A site that mixes acidic, basic and nonpolar groups asks a binder to cover the greasy patches without stranding a charge. Here the target is a DUF7848 domain-containing protein from Streptomyces, offering a highly charged helix beside loops and strands, and the binder is an antibody Fv. All structures and binding outcomes are computed predictions, not measurements.

Target sequence: MTRRVFRYVPYVIAQDPTAAPEYTSRCVSGDETDCGAESGARSDPADVEEWQRRHTQDTRHTRYRRTFADYAVLNPVEER

Starting Fv: VH: EVQLQQSGAELVKAGASVKLSCPASGLTITSGSLHWVKQRPEQGLEWIGRILPQFNFVKFDPKFQGKATITADTSSNTAYLQLSSLTSEDTAVYYCARKATFYSTYWGQGTTLTVSS VL: DIQMTQSSSSFSVSLGDRVTITCKATEDIDDYLAWYQQKPGSAPRLLISGADHLQTGVPSRFSGSGSGKDYTLSITSLQTEDVATYYCQQSEGGSWTFGGGTKLEIK

This is the structural model for those sequences.
Amino acid sequence: MTRRVFRYVPYVIAQDPTAAPEYTSRCVSGDETDCGAESGARSDPADVEEWQRRHTQDTRHTRYRRTFADYAVLNPVEER
Amino acid sequence: EVQLQQSGAELVKAGASVKLSCPASGLTITSGSLHWVKQRPEQGLEWIGRILPQFNFVKFDPKFQGKATITADTSSNTAYLQLSSLTSEDTAVYYCARKATFYSTYWGQGTTLTVSS
Amino acid sequence: DIQMTQSSSSFSVSLGDRVTITCKATEDIDDYLAWYQQKPGSAPRLLISGADHLQTGVPSRFSGSGSGKDYTLSITSLQTEDVATYYCQQSEGGSWTFGGGTKLEIK
Repeated sequence: MTRRVFRYVPYVIAQDPTAAPEYTSRCVSGDETDCGAESGARSDPADVEEWQRRHTQDTRHTRYRRTFADYAVLNPVEER
Repeated sequence: EVQLQQSGAELVKAGASVKLSCPASGLTITSGSLHWVKQRPEQGLEWIGRILPQFNFVKFDPKFQGKATITADTSSNTAYLQLSSLTSEDTAVYYCARKATFYSTYWGQGTTLTVSS
Repeated sequence: DIQMTQSSSSFSVSLGDRVTITCKATEDIDDYLAWYQQKPGSAPRLLISGADHLQTGVPSRFSGSGSGKDYTLSITSLQTEDVATYYCQQSEGGSWTFGGGTKLEIK
């Protein structure tokens, strides 16, 4: 049996500069079940916060689960 | 209440680098985006780029890619703009601006940069 | 990239005039449109955000309208303090683009 030699290729993990982070909010208020309304993805937290304010104004719901996401890219380490 | 107190005027020789600061008060810079804007004498407003400090995400206008570096220091609540390889074209007023809400954006007073030969 | 075009670089105006400044985007910007006033030596002053939302402390003679790609700033009954340069600005997707500016000059 021939043993394979594995080469570890080191990578630098970086934030993907071509994809902006995403901000979202989901209303989790309600009696027996979550409201479930969602803001959709926004590129700035201020825009999600405005969606939350409007939703609270309309429904009196006050509890939200916020999600913040970014994108990563792995680049092979170059010689230097 | 919210204030962006930009650093004072700079006179710098061509070929050097400069780092401009934008300390914020009345809000936490990690809660939103901060933008840098250039205005040459008697010219319009040019967007340089923005930072989202929460993610350390930076995006530039293509014209400033390689010229500008945008950073933030959350412990001092300060954003920075660094400009490299200065030329006379970099002589301008530089503004920082903070999108605080959907409807509101706060501006610093501007920092005048003069690049001498 | 979204480009913003203001229809005129300058207007000669008289006190009391109604002034209309237009701004066109190359793409639909979904009302992510702001109007700024700038006087020499000062930072830009936000007048209108969200295409039509007048900022606190801005006189009611200023108004904004439009949608999609086409936006308008109106000043009714022009006052001396309204002599300035006006910029539109889009913020769709978090990146900013400014129009070239429109300077108001008194005849």

Numbering runs sequentially along each chain. H: and L: mark heavy and light chain residues, and unprefixed residues are the target's. The starting Fv, which has no reliable pose, is the initial running best.

The first mutant combines H:Ser31 to Asp in CDR-H1 with H:Phe55 to Leu and H:Phe57 to Met in CDR-H2, and it ranks lower. It adds a charge and removes aromatic rings, but neither design docks convincingly, so contacts cannot explain the drop.

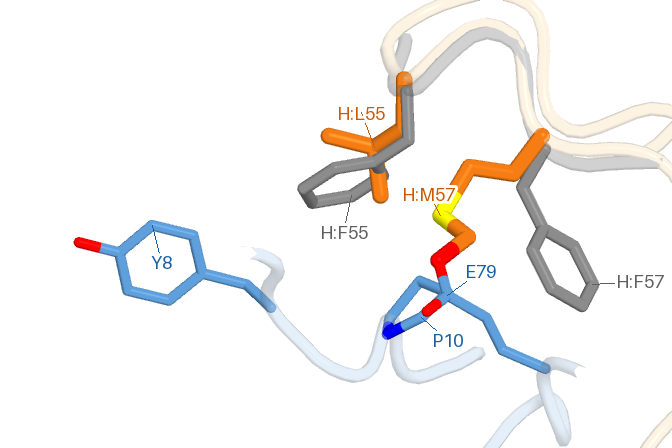
H:Phe55 to Leu and H:Phe57 to Met near Tyr8, Pro10 and Glu79, with the old binder laid onto the new pose, old side chains gray, new ones orange and target residues blue. Only one of the repeated predictions is pictured each time, with dashes for its possible hydrogen bonds; some don't hold up in repeat predictions, and the text doesn't count them.

Swapping H:Gln54 to Leu and L:Tyr32 to Gly also has a negative predicted effect. CDR-H2 gets greasier and CDR-L1 loses a ring, again without a trustworthy pose to interpret.

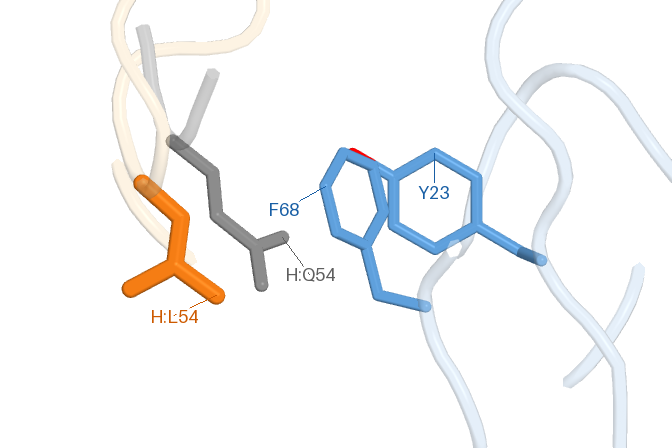
H:Gln54 to Leu, with Tyr23 and Phe68.

With H:Thr101 to Tyr and L:Gly93 to Leu, predicted affinity is much higher. A defined pose appears, in which the new CDR-H3 tyrosine lies against Pro45, Ala46 and Glu49 on the helix, while the CDR-L3 leucine only grazes Arg42. A broad ring suits the flat surface of proline and alanine, so the tyrosine is the likelier contributor, though the swaps come together. Both enter the running best.

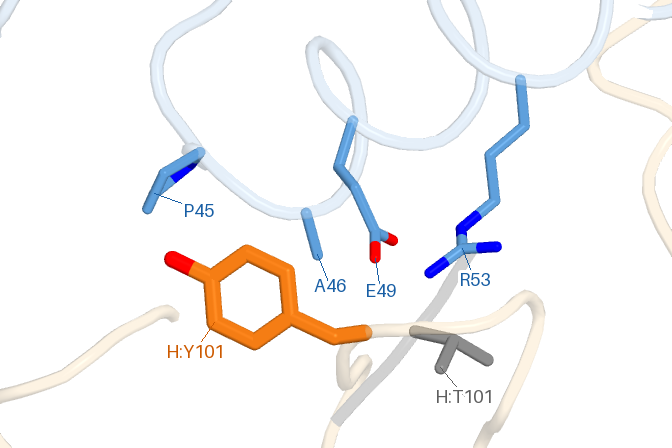
H:Thr101 to Tyr, with Pro45, Ala46, Glu49 and Arg53.

H:Gly32 to Ile with H:Lys99 to Gln is predicted to impair binding severely. The lysine makes salt bridges to Asp47 and Glu50, which neutral glutamine cannot replace, and the glycine sits just by Asp44, where a branched side chain may not fit. Either could explain why the pose is no longer reliable.

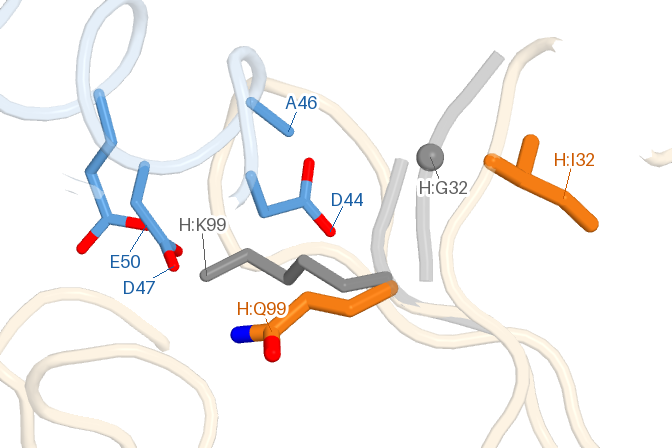
H:Lys99 to Gln and H:Gly32 to Ile laid onto the earlier pose, with Asp44, Ala46, Asp47 and Glu50.

The mutant carrying H:Phe55 to His and L:Gly50 to Lys ranks far lower. The phenylalanine rests on Pro21, Phe68 and Asp70, a largely nonpolar patch that probably suits histidine less well. The CDR-L2 glycine skims Glu50 and Arg54, so lysine brings bulk and charge close to an arginine as well as an acid. No dependable pose remains.

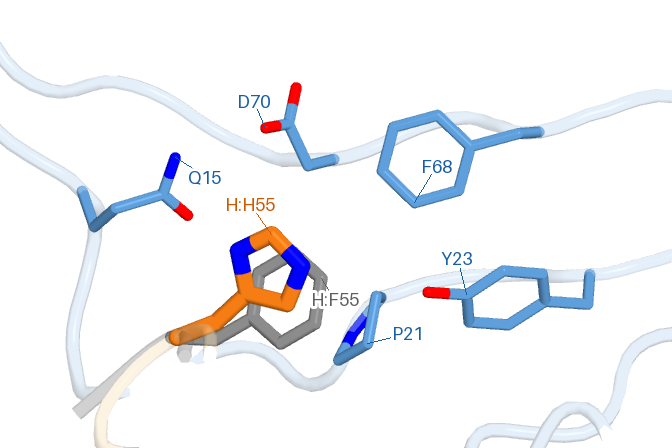
H:Phe55 to His laid onto the earlier pose, with Gln15, Pro21, Tyr23, Phe68 and Asp70.

For H:Lys99 to Arg plus H:Tyr103 to Phe, the predicted effect is strongly negative. In the running best, the lysine pairs with Asp47 and Glu50 and the tyrosine leans on Glu50, Arg53 and Arg54. The swaps preserve both charge and ring, yet the docking becomes uncertain, and the contacts do not say why.

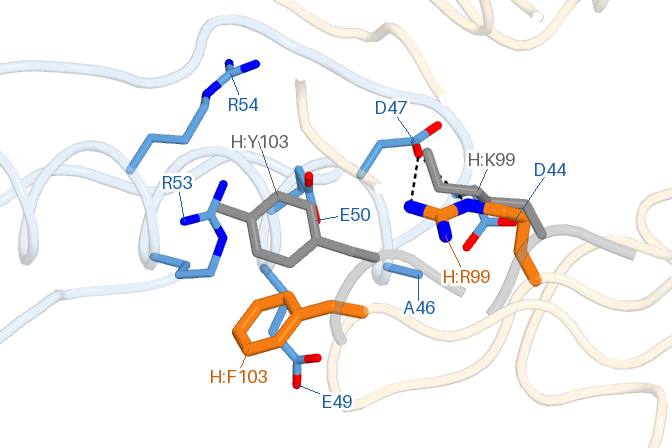
H:Lys99 to Arg and H:Tyr103 to Phe, with Asp47, Glu50, Arg53 and Arg54.

Pairing H:Tyr103 to Phe with L:Ser91 to Tyr is predicted to improve binding. Phenylalanine still covers Glu50, Arg53 and Arg54, so that packing needs no hydroxyl. The serine only brushes Asp47, whereas the longer tyrosine both packs against Glu50 and hydrogen-bonds to it, a plausible source of the gain. Both swaps are carried forward.

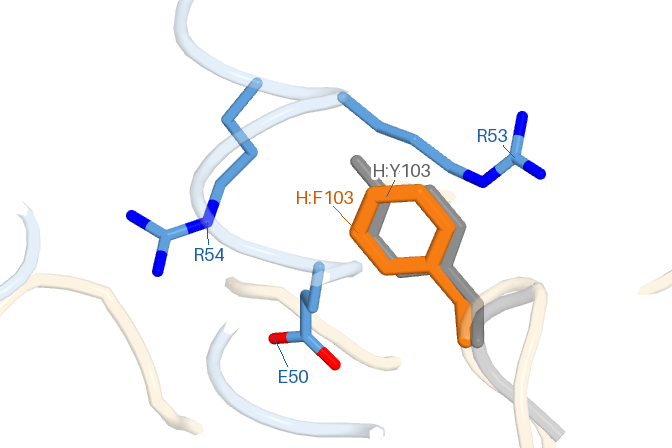
H:Tyr103 to Phe, with Glu50, Arg53 and Arg54.

Predicted affinity is much lower with H:Lys99 to Arg, H:Tyr101 to Thr and H:Phe103 to Thr. Arginine keeps the charge facing Asp47 and Glu50, but short threonines replace rings that cover the helix from Pro45 to Arg54. That lost coverage may be why no convincing pose emerges.

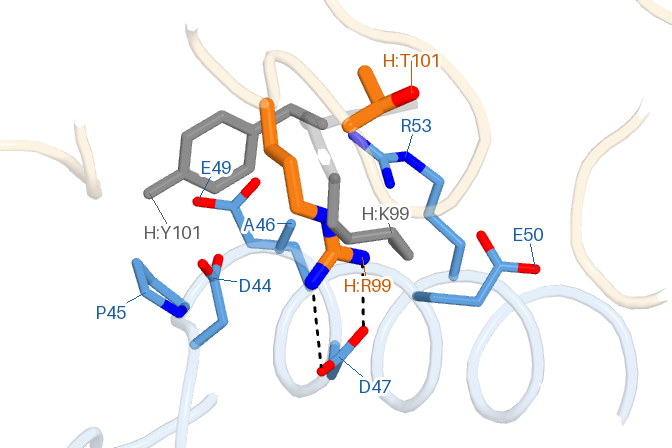
H:Lys99 to Arg and H:Tyr101 to Thr, with Pro45, Ala46, Asp47, Glu49 and Glu50.

The combination of H:Phe55 to Thr, H:Phe57 to Tyr and L:Leu93 to Ile ranks lower. Threonine still touches Gln15 and Pro21 but falls short of Phe68 and Asp70. Tyrosine lies along Thr18, Ala19 and Ala20 just as phenylalanine does, while isoleucine gives up leucine's glancing contacts with Ala41, Arg42 and Ser43. Salt bridges from L:Asp30 to Arg42 and L:Asp31 to Arg54 also disappear, so the cost may be spread over both chains.

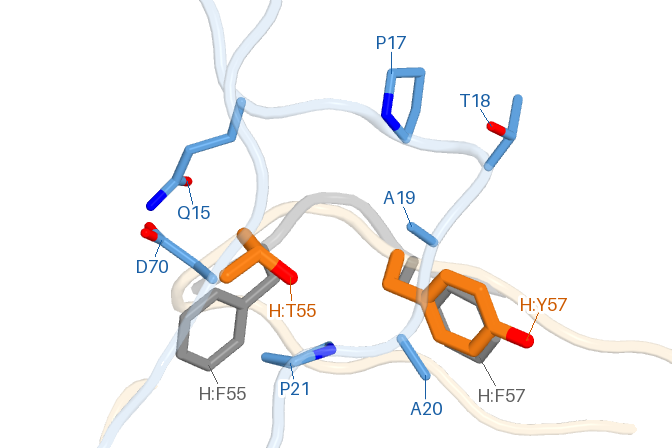
H:Phe55 to Thr and H:Phe57 to Tyr, with Gln15, Thr18, Ala19, Ala20, Pro21 and Asp70.

Together, H:Phe55 to His and H:Tyr101 to Thr have a large negative predicted effect. The original rings cover separate patches, one around Pro21 and Phe68, the other around Pro45 and Ala46. Weakening both at once probably accounts for the loss of a reliable pose.

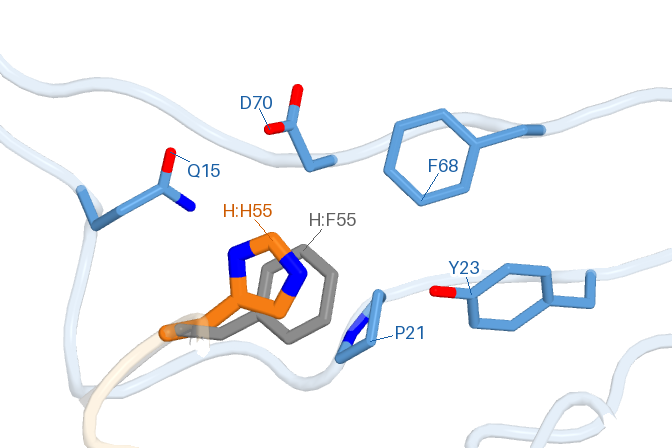
H:Phe55 to His laid onto the earlier pose, with Gln15, Pro21, Tyr23, Phe68 and Asp70.

Enlarging CDR-H3 through H:Ala100 to Tyr and H:Phe102 to Trp is predicted to impair binding. Tyrosine merely grazes Ala46, as alanine does. Tryptophan keeps the packing on Arg53, but the backbone hydrogen bond from this position to Glu49 is gone, suggesting that the extra bulk nudges the loop without adding useful contact.

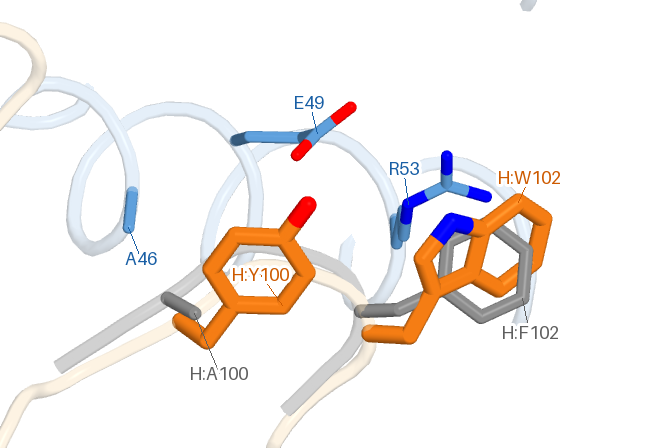
H:Phe102 to Trp and H:Ala100 to Tyr, with Ala46, Glu49 and Arg53.

With H:Lys99 to Arg and H:Phe103 to Tyr, predicted affinity is lower. Arginine retains the bridges to Asp47 and Glu50 and adds packing on Ala46, but tyrosine holds only Glu50 and Arg53, releasing Arg54. Elsewhere, H:Phe57 trades Thr18 for Pro21, and the L:Gly94 backbone replaces H:Arg50 in hydrogen-bonding to Ser43. L:Asp30 also loses its backbone hydrogen bond to Arg54, so a looser hold on that arginine may matter.

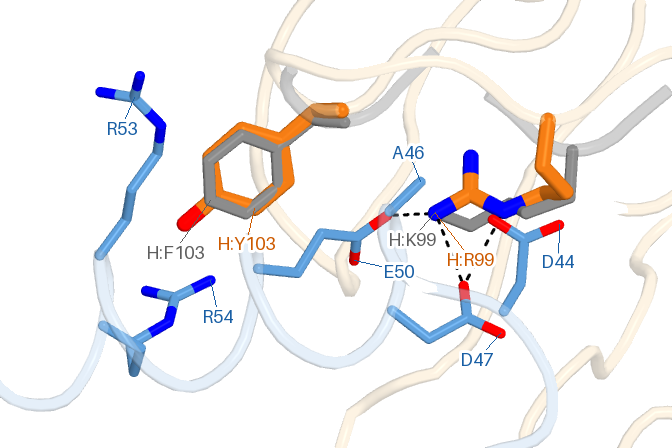
H:Lys99 to Arg and H:Phe103 to Tyr, with Ala46, Asp47, Glu50, Arg53 and Arg54.

A mutant with H:Lys99 to Arg, H:Tyr101 to Thr and H:Phe103 to Tyr ranks far lower. Threonine scarcely reaches Ala46 and Arg53, leaving the tyrosine's patch uncovered, and the pose shifts. H:Arg99 now bridges Asp44 and Asp47, leaving Glu50, H:Tyr103 packs on Glu50 and hydrogen-bonds to Arg54, and H:Ser33 loses its backbone bond to Asp44. New CDR-H2 contacts with Gln15 and Tyr23 evidently do not compensate. Only the threonine separates this mutant from the previous one, so the deeper drop points to H:Tyr101 as an anchor.

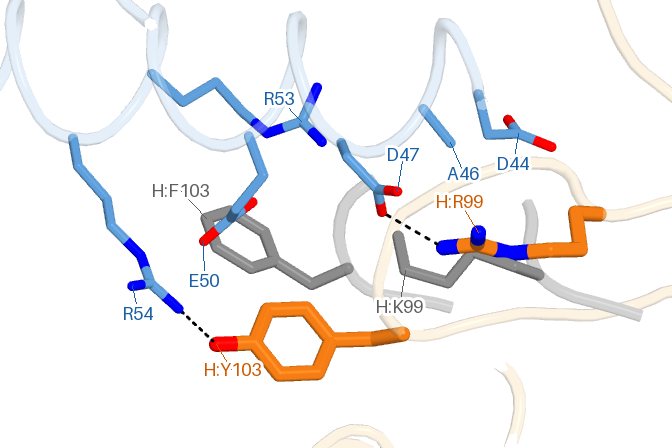
H:Lys99 to Arg and H:Phe103 to Tyr, with Asp44, Asp47, Glu50, Arg53 and Arg54.

In the light chain, L:Tyr32 to Asn with L:Tyr91 to Leu is predicted to impair binding greatly. L:Tyr32 packs against Arg42, Asp47 and Glu50 and hydrogen-bonds to Arg54 and the Asp47 backbone, while L:Tyr91 holds Glu50. Asparagine lacks the reach and leucine the hydroxyl, which may be why the docking turns unreliable.

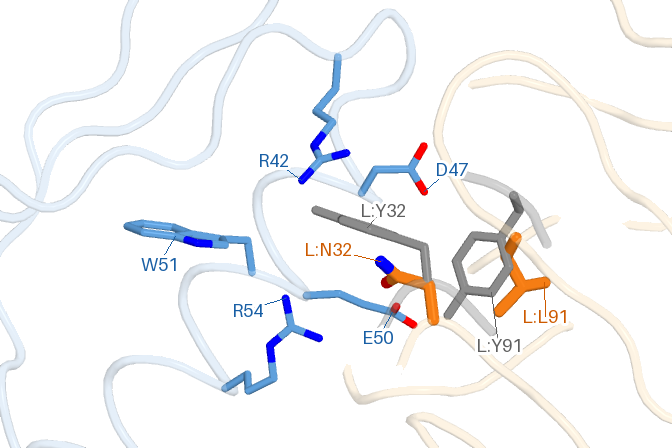
L:Tyr32 to Asn and L:Tyr91 to Leu, with Arg42, Asp47, Glu50, Trp51 and Arg54.

For H:Ser31 to Asp, H:Lys99 to Arg and L:Leu93 to Asn, the predicted effect is positive. Aspartate grazes Pro45 as serine does, arginine makes the same salt bridges as lysine, and asparagine has no lasting contact, so the contacts leave the gain unexplained. Since arginine also appears in mutants that rank lower, its value may depend on the surrounding residues. All of these swaps are kept.

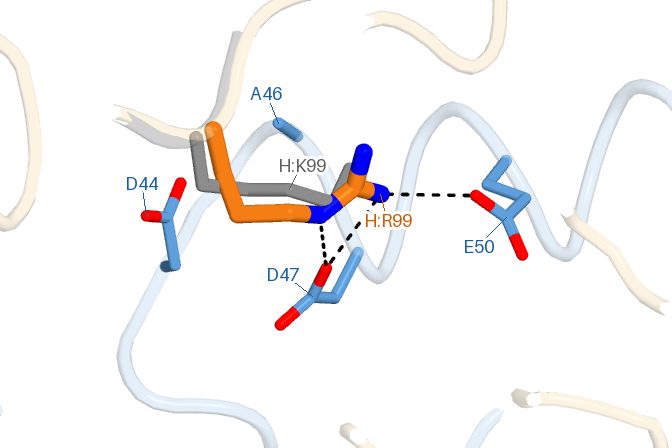
H:Lys99 to Arg, with Asp44, Ala46, Asp47 and Glu50.

This mutant is the best overall and ranks far higher than the start, with a moderately confident predicted interface. It differs from the start at H:Asp31, H:Arg99, H:Tyr101, H:Phe103, L:Tyr91 and L:Asn93.

Final Fv: VH: EVQLQQSGAELVKAGASVKLSCPASGLTITDGSLHWVKQRPEQGLEWIGRILPQFNFVKFDPKFQGKATITADTSSNTAYLQLSSLTSEDTAVYYCARRAYFFSTYWGQGTTLTVSS VL: DIQMTQSSSSFSVSLGDRVTITCKATEDIDDYLAWYQQKPGSAPRLLISGADHLQTGVPSRFSGSGSGKDYTLSITSLQTEDVATYYCQQYENGSWTFGGGTKLEIK

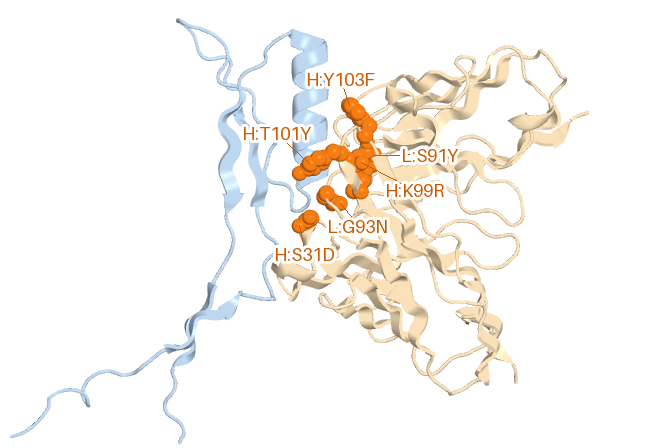
The final complex, with the target pale blue, the binder pale orange and side chains that differ from the start as orange spheres.

The predictions favor aromatic rings along the helix, arranged around a positive charge. That means lysine or arginine at H:99 for Asp47 and Glu50, tyrosine at H:101 over Pro45 and Ala46, and phenylalanines at H:102 and H:103 against Arg53, with H:103 also covering Glu50 and Arg54. Tyrosines at L:32 and L:91 supply both packing and hydrogen bonds, while H:Phe55 and H:Phe57 cover the patch from Gln15 to Pro21, with H:Phe55 reaching Phe68. Around the edge, the model has H:Ser33 bonding to Asp44, H:Arg50 to Ser43 and L:Glu92 to Arg42.

The predictions disfavor shrinking these rings, neutralizing H:99, and adding bulk at H:32, H:100, H:102 or L:50. Most of those warnings rest on combined swaps, and the clearest case for a single residue is keeping the tyrosine at H:101.